# Shaping a minibinder for a Myroides heat-inducible protein

The target, a heat-inducible protein from Myroides: MYISKKNMKKITLIVALAIATVSCNSKKETATPQDQTATEQVAATNAALVGTVWKLTEVNNQAITLDKDFPKEPQLTFNPDHSVNGNLGCNGFGASYESKDNTLTISQIASTQMACPNLEIEQKFIEVLTNSASFEIKATTLLLKNTKGEVLATLKAK

The starting design, a 65-residue minibinder: GYYPYPFSFYKPASEEARKELEKILKKYEKENGKPIEILEILERENYHVAFFKYDGEYYRQIFRK

Backbone model:
Amino acid sequence: MYISKKNMKKITLIVALAIATVSCNSKKETATPQDQTATEQVAATNAALVGTVWKLTEVNNQAITLDKDFPKEPQLTFNPDHSVNGNLGCNGFGASYESKDNTLTISQIASTQMACPNLEIEQKFIEVLTNSASFEIKATTLLLKNTKGEVLATLKAK
Amino acid sequence: GYYPYPFSFYKPASEEARKELEKILKKYEKENGKPIEILEILERENYHVAFFKYDGEYYRQIFRK
């Protein structure tokens, strides 16, 4: 129940270590994501890539099934400071991302190394993140795609 | 319950890649002032992965190829 902030800071430190050539320990830049909808998107319900909590529902067109005794949902959030963080199924993680238009690159993934029954799902999610090259959002559905445009994973906004 | 981590999902990294990643991790160790104990350096098709212990905890860091 009590989530340790020290473990989250350790993961962030390791990600900063991996990008040690960049003295960017981002502070202040992520205070409030601003939803800049200059147009009326009342009919369009597309969730934004950044700021949405995305829950993993499918990998390689197959629905994931979590162990009933370990129902920790794999999920991630893209942040305005170009960090991405979440849970892989057993372990929390942090990483960096770059995105222009519909392209997406996720790099410098760091996580803790706990074993749990969802490790197969966790490993598949790592493969998804490391192979992602683009994305598509349809309403509350996020599709992550490889360099060939094939769908690697389906996520849903929560 | 203990659940064994499936290191067999990976294969050994090349000797050249292992030495390069060890240098990176040792540089980070020096900059942070706390030991990094490297446990394994392995790979998959599009990335290398280092497993290590740092400040009493076990971590995994992925390095895209």
């Amino acid at each position: 129940m009590y989530i340790s902030k020290k473990n989250m800071k350790k993961i962030t430190l390791i990600v900063a270590l991996a990008i040690a050539t960049v003295s960017c320990n981002s502070k202040k830049e992520t205070a409030t994501p601003q939803d800049q909808t200059a147009t009326e998107q009342v009919a369009a319900t597309n969730a934004a890539l950044v700021g949405t909590v995305w829950k993993l529902t499918e990998v390689n067109n197959q629905a994931i099934t979590l162990d009933k005794d370990f129902p920790k949902e794999p999920q991630l959030t893209f942040n305005p400071d170009h960090s991405v963080n979440g849970n892989l199924g057993c372990n929390g993680f942090g990483a960096s991302y770059e995105s222009k238009d519909n392209t997406l690159t996720i790099s410098q993934i760091a996580s803790t190394q706990m074993a749990c029954p969802n490790l197969e799902i966790e490993q598949k999610f790592i493969e998804v993140l490391t192979n992602s090259a683009s994305f598509e959002i349809k309403a509350t559905t996020l599709l992550l795609k490889n360099t060939k445009g094939e769908v690697l994973a389906t996520l849903k906004a929560k | 319950g203990y659940y064994p981590y499936p290191f067999s999902f990976y294969k050994p990294a090349s000797e050249e890649a292992r030495k390069e990643l060890e240098k990176i991790l040792k540089k980070y160790e020096k900059e942070n002032g706390k030991p990094i104990e490297i446990l394994e350096i392995l790979e998959r098709e599009n990335y290398h992965v280092a497993f290590f212990k740092y400040d009493g905890e076990y971590y995994r860091q992925i390095f895209r190829k």

The target's site centers on an exposed strand running through Ile109 and Ser111 into a loop at Gln113. Beside it lie a mostly greasy helix bearing Leu13, Ile14 and Leu17, and a more polar helix bearing Glu122, Gln123 and Glu127. The binder lays its third strand along the target's strand, extending the sheet.

Every structure and binding outcome described here is computed, not measured. Each step edits the binder and is compared with the running best, initially the starting design.

## Step 1. Helix, second and third strands

With Asn32→Met/Tyr47→Pro/Arg60→Ser, predicted affinity falls sharply, and the binder cannot be placed reliably. Tyr47 had hydrogen-bonded to target Gln123 and Glu127, while Arg60 formed a salt bridge with target Glu122. Serine is short and uncharged, and proline disrupts strands, so either could be responsible.

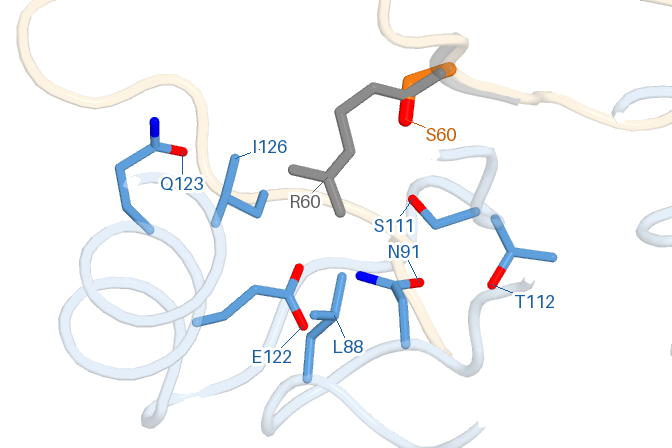
Arg60→Ser, laid onto the earlier pose near target Ser111 and Glu122, with the old side chain gray, the new one orange and target residues blue. Dashes in these pictures mark polar contacts in a single prediction; the text follows the consensus of the predictions, so the two can differ.

## Step 2. Two helix positions

Tyr28→Arg/Asn32→Leu comes out ahead in the prediction and becomes the running best. Asn32 only grazed target Leu13 and Leu17, whereas leucine rests against both, a plausible gain on a greasy surface. Arg28 still lies against target Leu17 and Ala18, though without tyrosine's hydrogen bond.

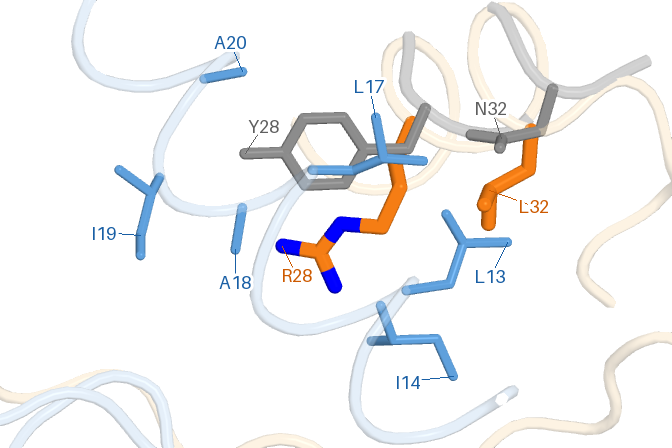
Tyr28→Arg/Asn32→Leu beside target Leu13, Leu17 and Ala18.

## Step 3. The pairing strand

Predicted affinity falls steeply with Arg60→Phe/Ile62→Leu. Both positions keep their backbone hydrogen bonds, but phenylalanine forfeits the salt bridge to target Glu122 and the side-chain bond to Ser111. Leu62 touches target Ile109 but loses Ile126 and Thr130. Strand pairing alone appears insufficient.

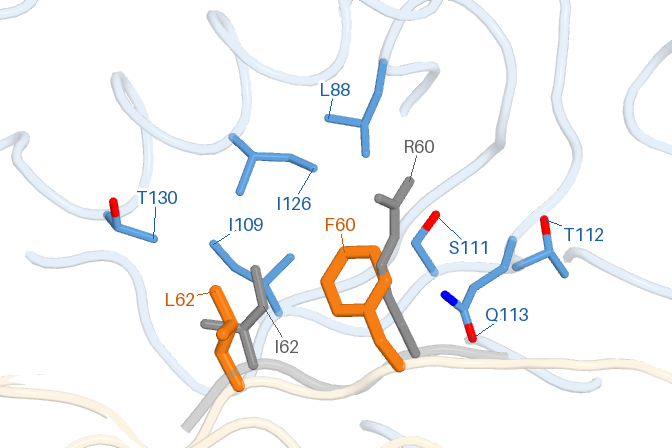
Arg60→Phe/Ile62→Leu near target Ile109, Ser111 and Ile126.

## Step 4. Opening loop and second strand

Tyr3→Arg/Phe52→Arg comes out behind in the prediction. Phe52 had covered target Ile14, whereas both arginines merely brush the loop around target Gln113. The binder shifts and Leu32 leaves target Leu13, suggesting that charge is a poor replacement for the nonpolar ring.

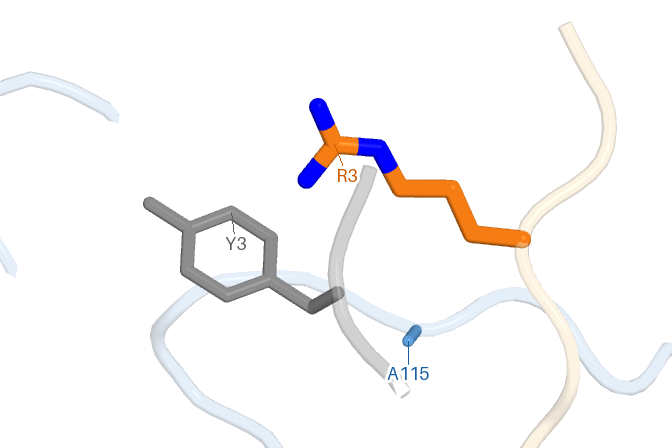
Tyr3→Arg near target Ala115, with the old binder laid onto the new pose.

## Step 5. Both ends of the chain

Tyr2→Glu/Pro4→Ala/Arg64→Lys raises predicted affinity, and all three edits are carried forward. Previously making little contact, positions 2 and 4 now form backbone hydrogen bonds with target Ala115 and Gln113, respectively. Alanine has the backbone NH that proline lacks, which may permit this pairing. Lys64 keeps arginine's bond to the backbone of target Ile106 and also reaches Thr130.

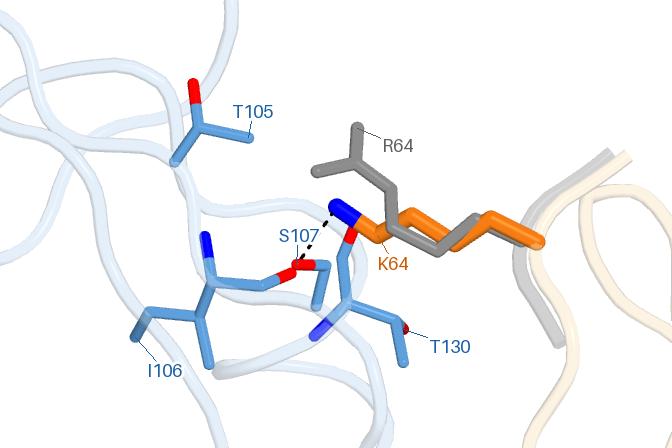
Arg64→Lys beside target Ile106, Ser107 and Thr130.

## Step 6. Two rings and a charge

After Phe51→Leu/Phe52→Leu/Arg60→Lys, the design comes out far behind in the prediction. The smaller leucines lose the rings' contacts with target Gln113 and Ile14, and Ala4 loses its backbone pairing. Lys60 retains the salt bridge to target Glu122, so that bridge alone is not enough. The missing rings may matter, although lysine cannot be cleared.

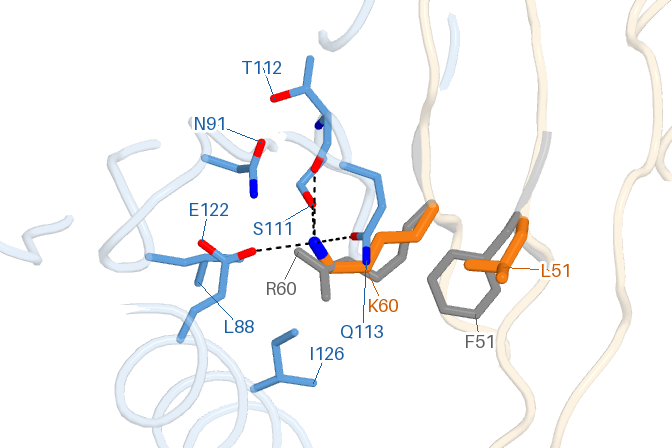
Arg60→Lys/Phe51→Leu near target Ser111, Gln113 and Glu122.

## Step 7. First and second strands

Arg44→Gln/Phe51→Pro brings a large fall in predicted affinity. Neutral glutamine gives up the salt bridge to target Glu127, and Pro51 scarcely reaches target Gln113. Proline may also distort its strand, as neighboring Phe52 moves from target Ile14 to Leu17.

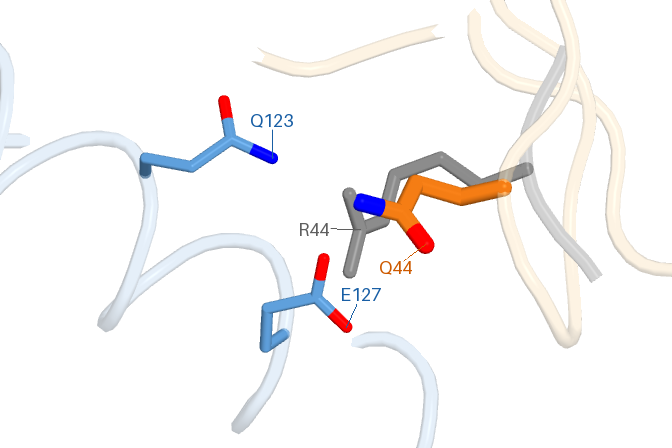
Arg44→Gln facing target Gln123 and Glu127.

## Step 8. Opening loop and helix

Predicted affinity rises with Phe7→Pro/Arg28→Tyr, giving a new running best. Phe7 had no lasting contact, but proline sits against target Gln123 and may steady the loop. The restored Tyr28 touches target Leu17 and Ala18, as arginine did, and binder Ile24 now meets target Thr21. The reversal hints that leucine supplied the gain in step 2, though neither step separates its edits.

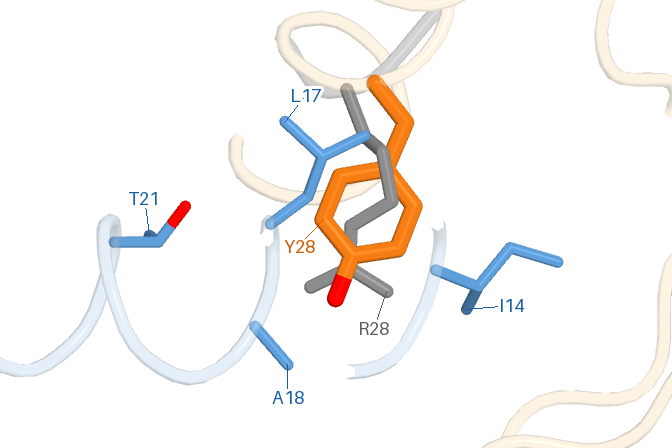
Arg28→Tyr beside target Leu17, Ala18 and Thr21.

## Step 9. Three nonpolar contacts

Tyr28→Phe/Leu32→Phe/Ile62→Phe lowers predicted affinity. In a shifted pose, Phe28 trades target Leu17 and Ala18 for Ile11, Phe32 loses leucine's contacts, and Phe62 exchanges target Thr130 for Ile126. Shape seems to count as well as hydrophobicity.

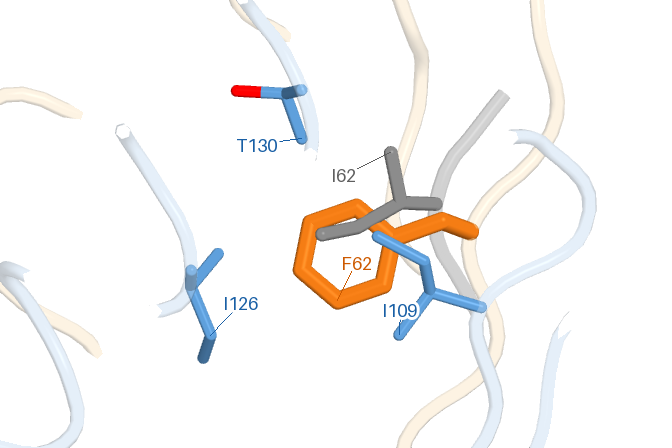
Ile62→Phe among target Ile109, Ile126 and Thr130.

## Step 10. Helix and pairing strand

Leu32→Val/Tyr58→Ser/Arg60→Glu lands far behind in the prediction, with no dependable binding arrangement. Valine shortens the side chain that reached target Leu13 and Leu17, and serine removes a ring from target Gln113 and Met114. Glu60 would face target Glu122, probably replacing attraction with repulsion.

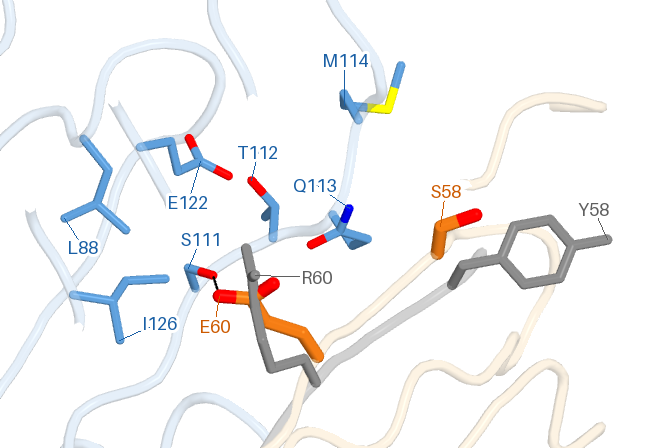
Arg60→Glu/Tyr58→Ser near target Gln113, Met114 and Glu122.

## Step 11. The end of the third strand

With Ile62→Tyr/Lys64→Thr, predicted affinity falls. Like phenylalanine before it, Tyr62 touches target Ile126 instead of Thr130, and the binder shifts. Threonine appears too short to replace lysine's hydrogen bonds to the backbone of target Ile106 and Thr130.

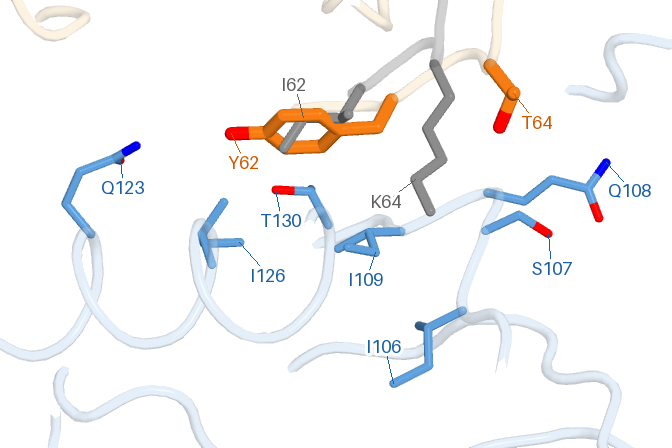
Ile62→Tyr/Lys64→Thr near target Ile106, Ile109 and Thr130.

## Step 12. Three separate elements

The prediction puts Glu20→Leu/Tyr47→Gln/Lys64→Gln behind the running best. Position 20 stays clear of the target. Gln47 loses tyrosine's hydrogen bond to target Glu127, while Gln64 touches target Ser107 without lysine's bonds. The pose moves, suggesting that polarity alone cannot replace the reach of these side chains.

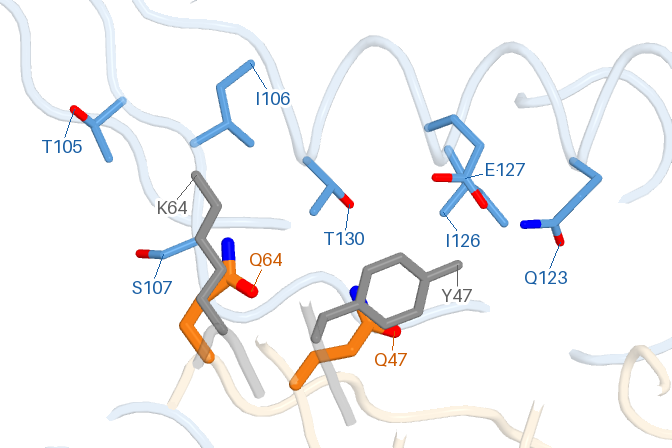
Lys64→Gln/Tyr47→Gln near target Ser107, Glu127 and Thr130.

## Step 13. Two tyrosines and a glutamine

Predicted affinity falls with Tyr28→Pro/Tyr47→His/Gln61→His. Proline, which tends to break helices, meets target Ile14 instead of Leu17 and Ala18. His47 keeps target Thr130 but loses Glu127. His61 touches target Val15 and Ala110, giving up glutamine's bonds to the backbone of Gln108 and Ile109. Any of these losses could contribute.

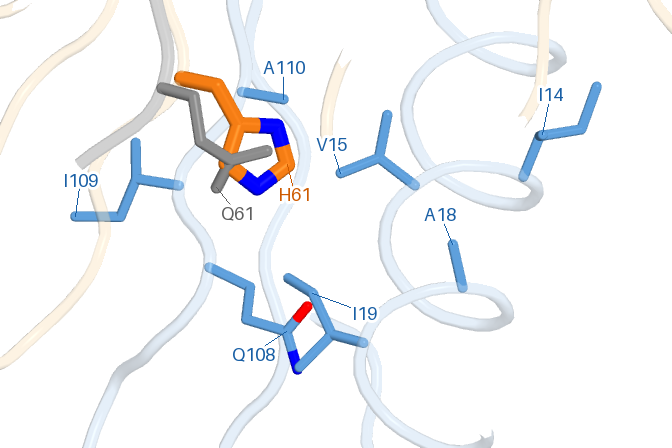
Gln61→His near target Val15, Gln108, Ile109 and Ala110.

## Step 14. Positions 2 and 60

Glu2→Phe/Arg60→Tyr sends predicted affinity sharply down. Phe2 keeps the backbone bond to target Ala115, which points suspicion toward position 60. Tyrosine hydrogen-bonds to target Glu122, but lacks arginine's charge and its side-chain bonds to target Ser111 and Gln113.

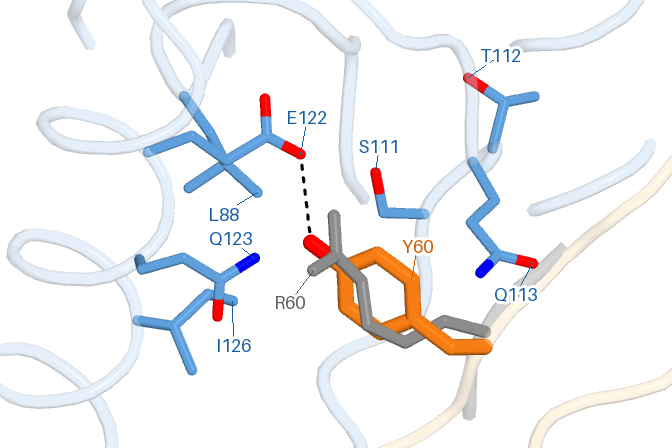
Arg60→Tyr among target Ser111, Gln113 and Glu122.

## Step 15. Opening loop and pairing strand

Glu2→Tyr/Arg60→Glu also comes out far behind in the prediction, leaving the binder's placement unresolved. Glu2 had bonded to target Ala115, but earlier designs docked with tyrosine there. Placing a negative charge opposite target Glu122 is the likelier cause.

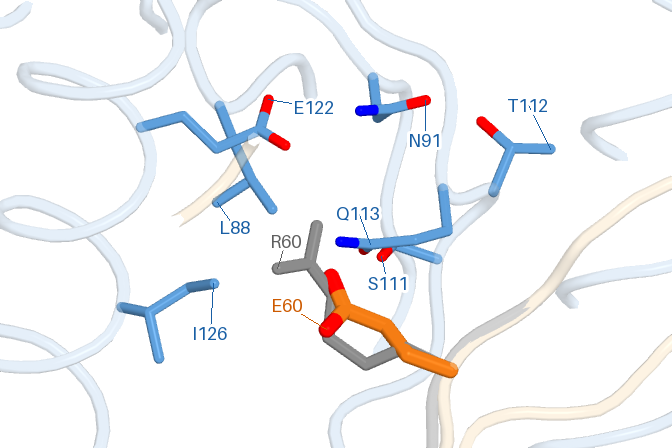
Arg60→Glu, laid onto the earlier pose near target Ser111, Gln113 and Glu122.

## Step 16. Opening loop and second strand

Ala4→Ser/Tyr54→Glu comes out behind in the prediction. Serine preserves alanine's contacts. Glu54 loses tyrosine's contact with target Lys10 and forms no salt bridge despite their opposite charges. The binder shifts and Tyr28 leaves target Leu17, possibly because the ring at position 54 helped seat the target's helix.

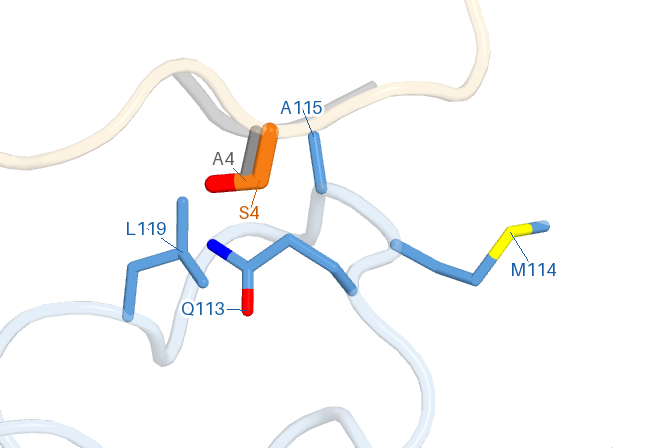
Ala4→Ser beside target Gln113, Met114, Ala115 and Leu119.

## The final design

The best design overall comes from step 8: GEYAYPPSFYKPASEEARKELEKILKKYEKELGKPIEILEILERENYHVAFFKYDGEYYRQIFKK

It carries Tyr2→Glu/Pro4→Ala/Phe7→Pro/Asn32→Leu/Arg64→Lys. Its predicted affinity is far above that of the starting design, and its interface is modelled with confidence.

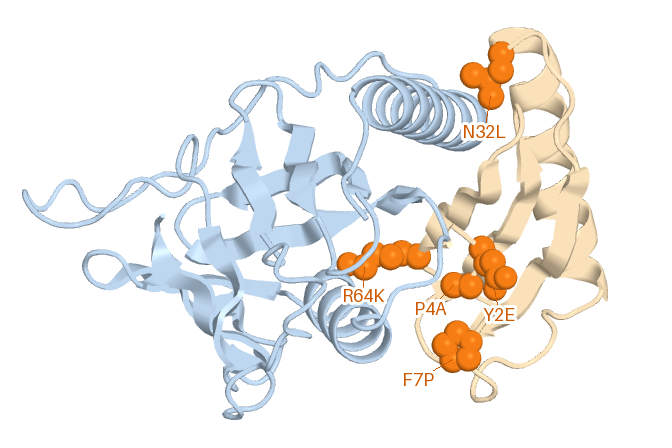
The final complex, with the target pale blue, the binder pale orange and side chains that differ from the start as orange spheres.

## What this target wants

The predictions favor a binder whose residues 58, 60 and 62 pair through their backbones with target Gln113, Ser111 and Ile109. Arginine is preferred at 60, where it reaches target Glu122, Ser111 and Gln113 together. Every design replacing it falls far behind, though always with other edits present. Compact isoleucine suits 62, while Gln61 and the long, positive Lys64 bond to the target's backbone.

On the greasy helix, the predictions favor binder Leu32, Tyr28 and Phe52, with Tyr54 against target Lys10. On the polar helix, they favor binder Arg44 and Tyr47 facing target Glu127, and Pro7 beside target Gln123. Around target Gln113, they favor rings at binder positions 51 and 58 and a small residue with a free backbone NH at 4.

The changes to avoid, as inferred from these combined edits, are negative charge at 60, rings at 62, shorter side chains at 64, loss of the aromatic contacts, and prolines within the binder's helix or strands.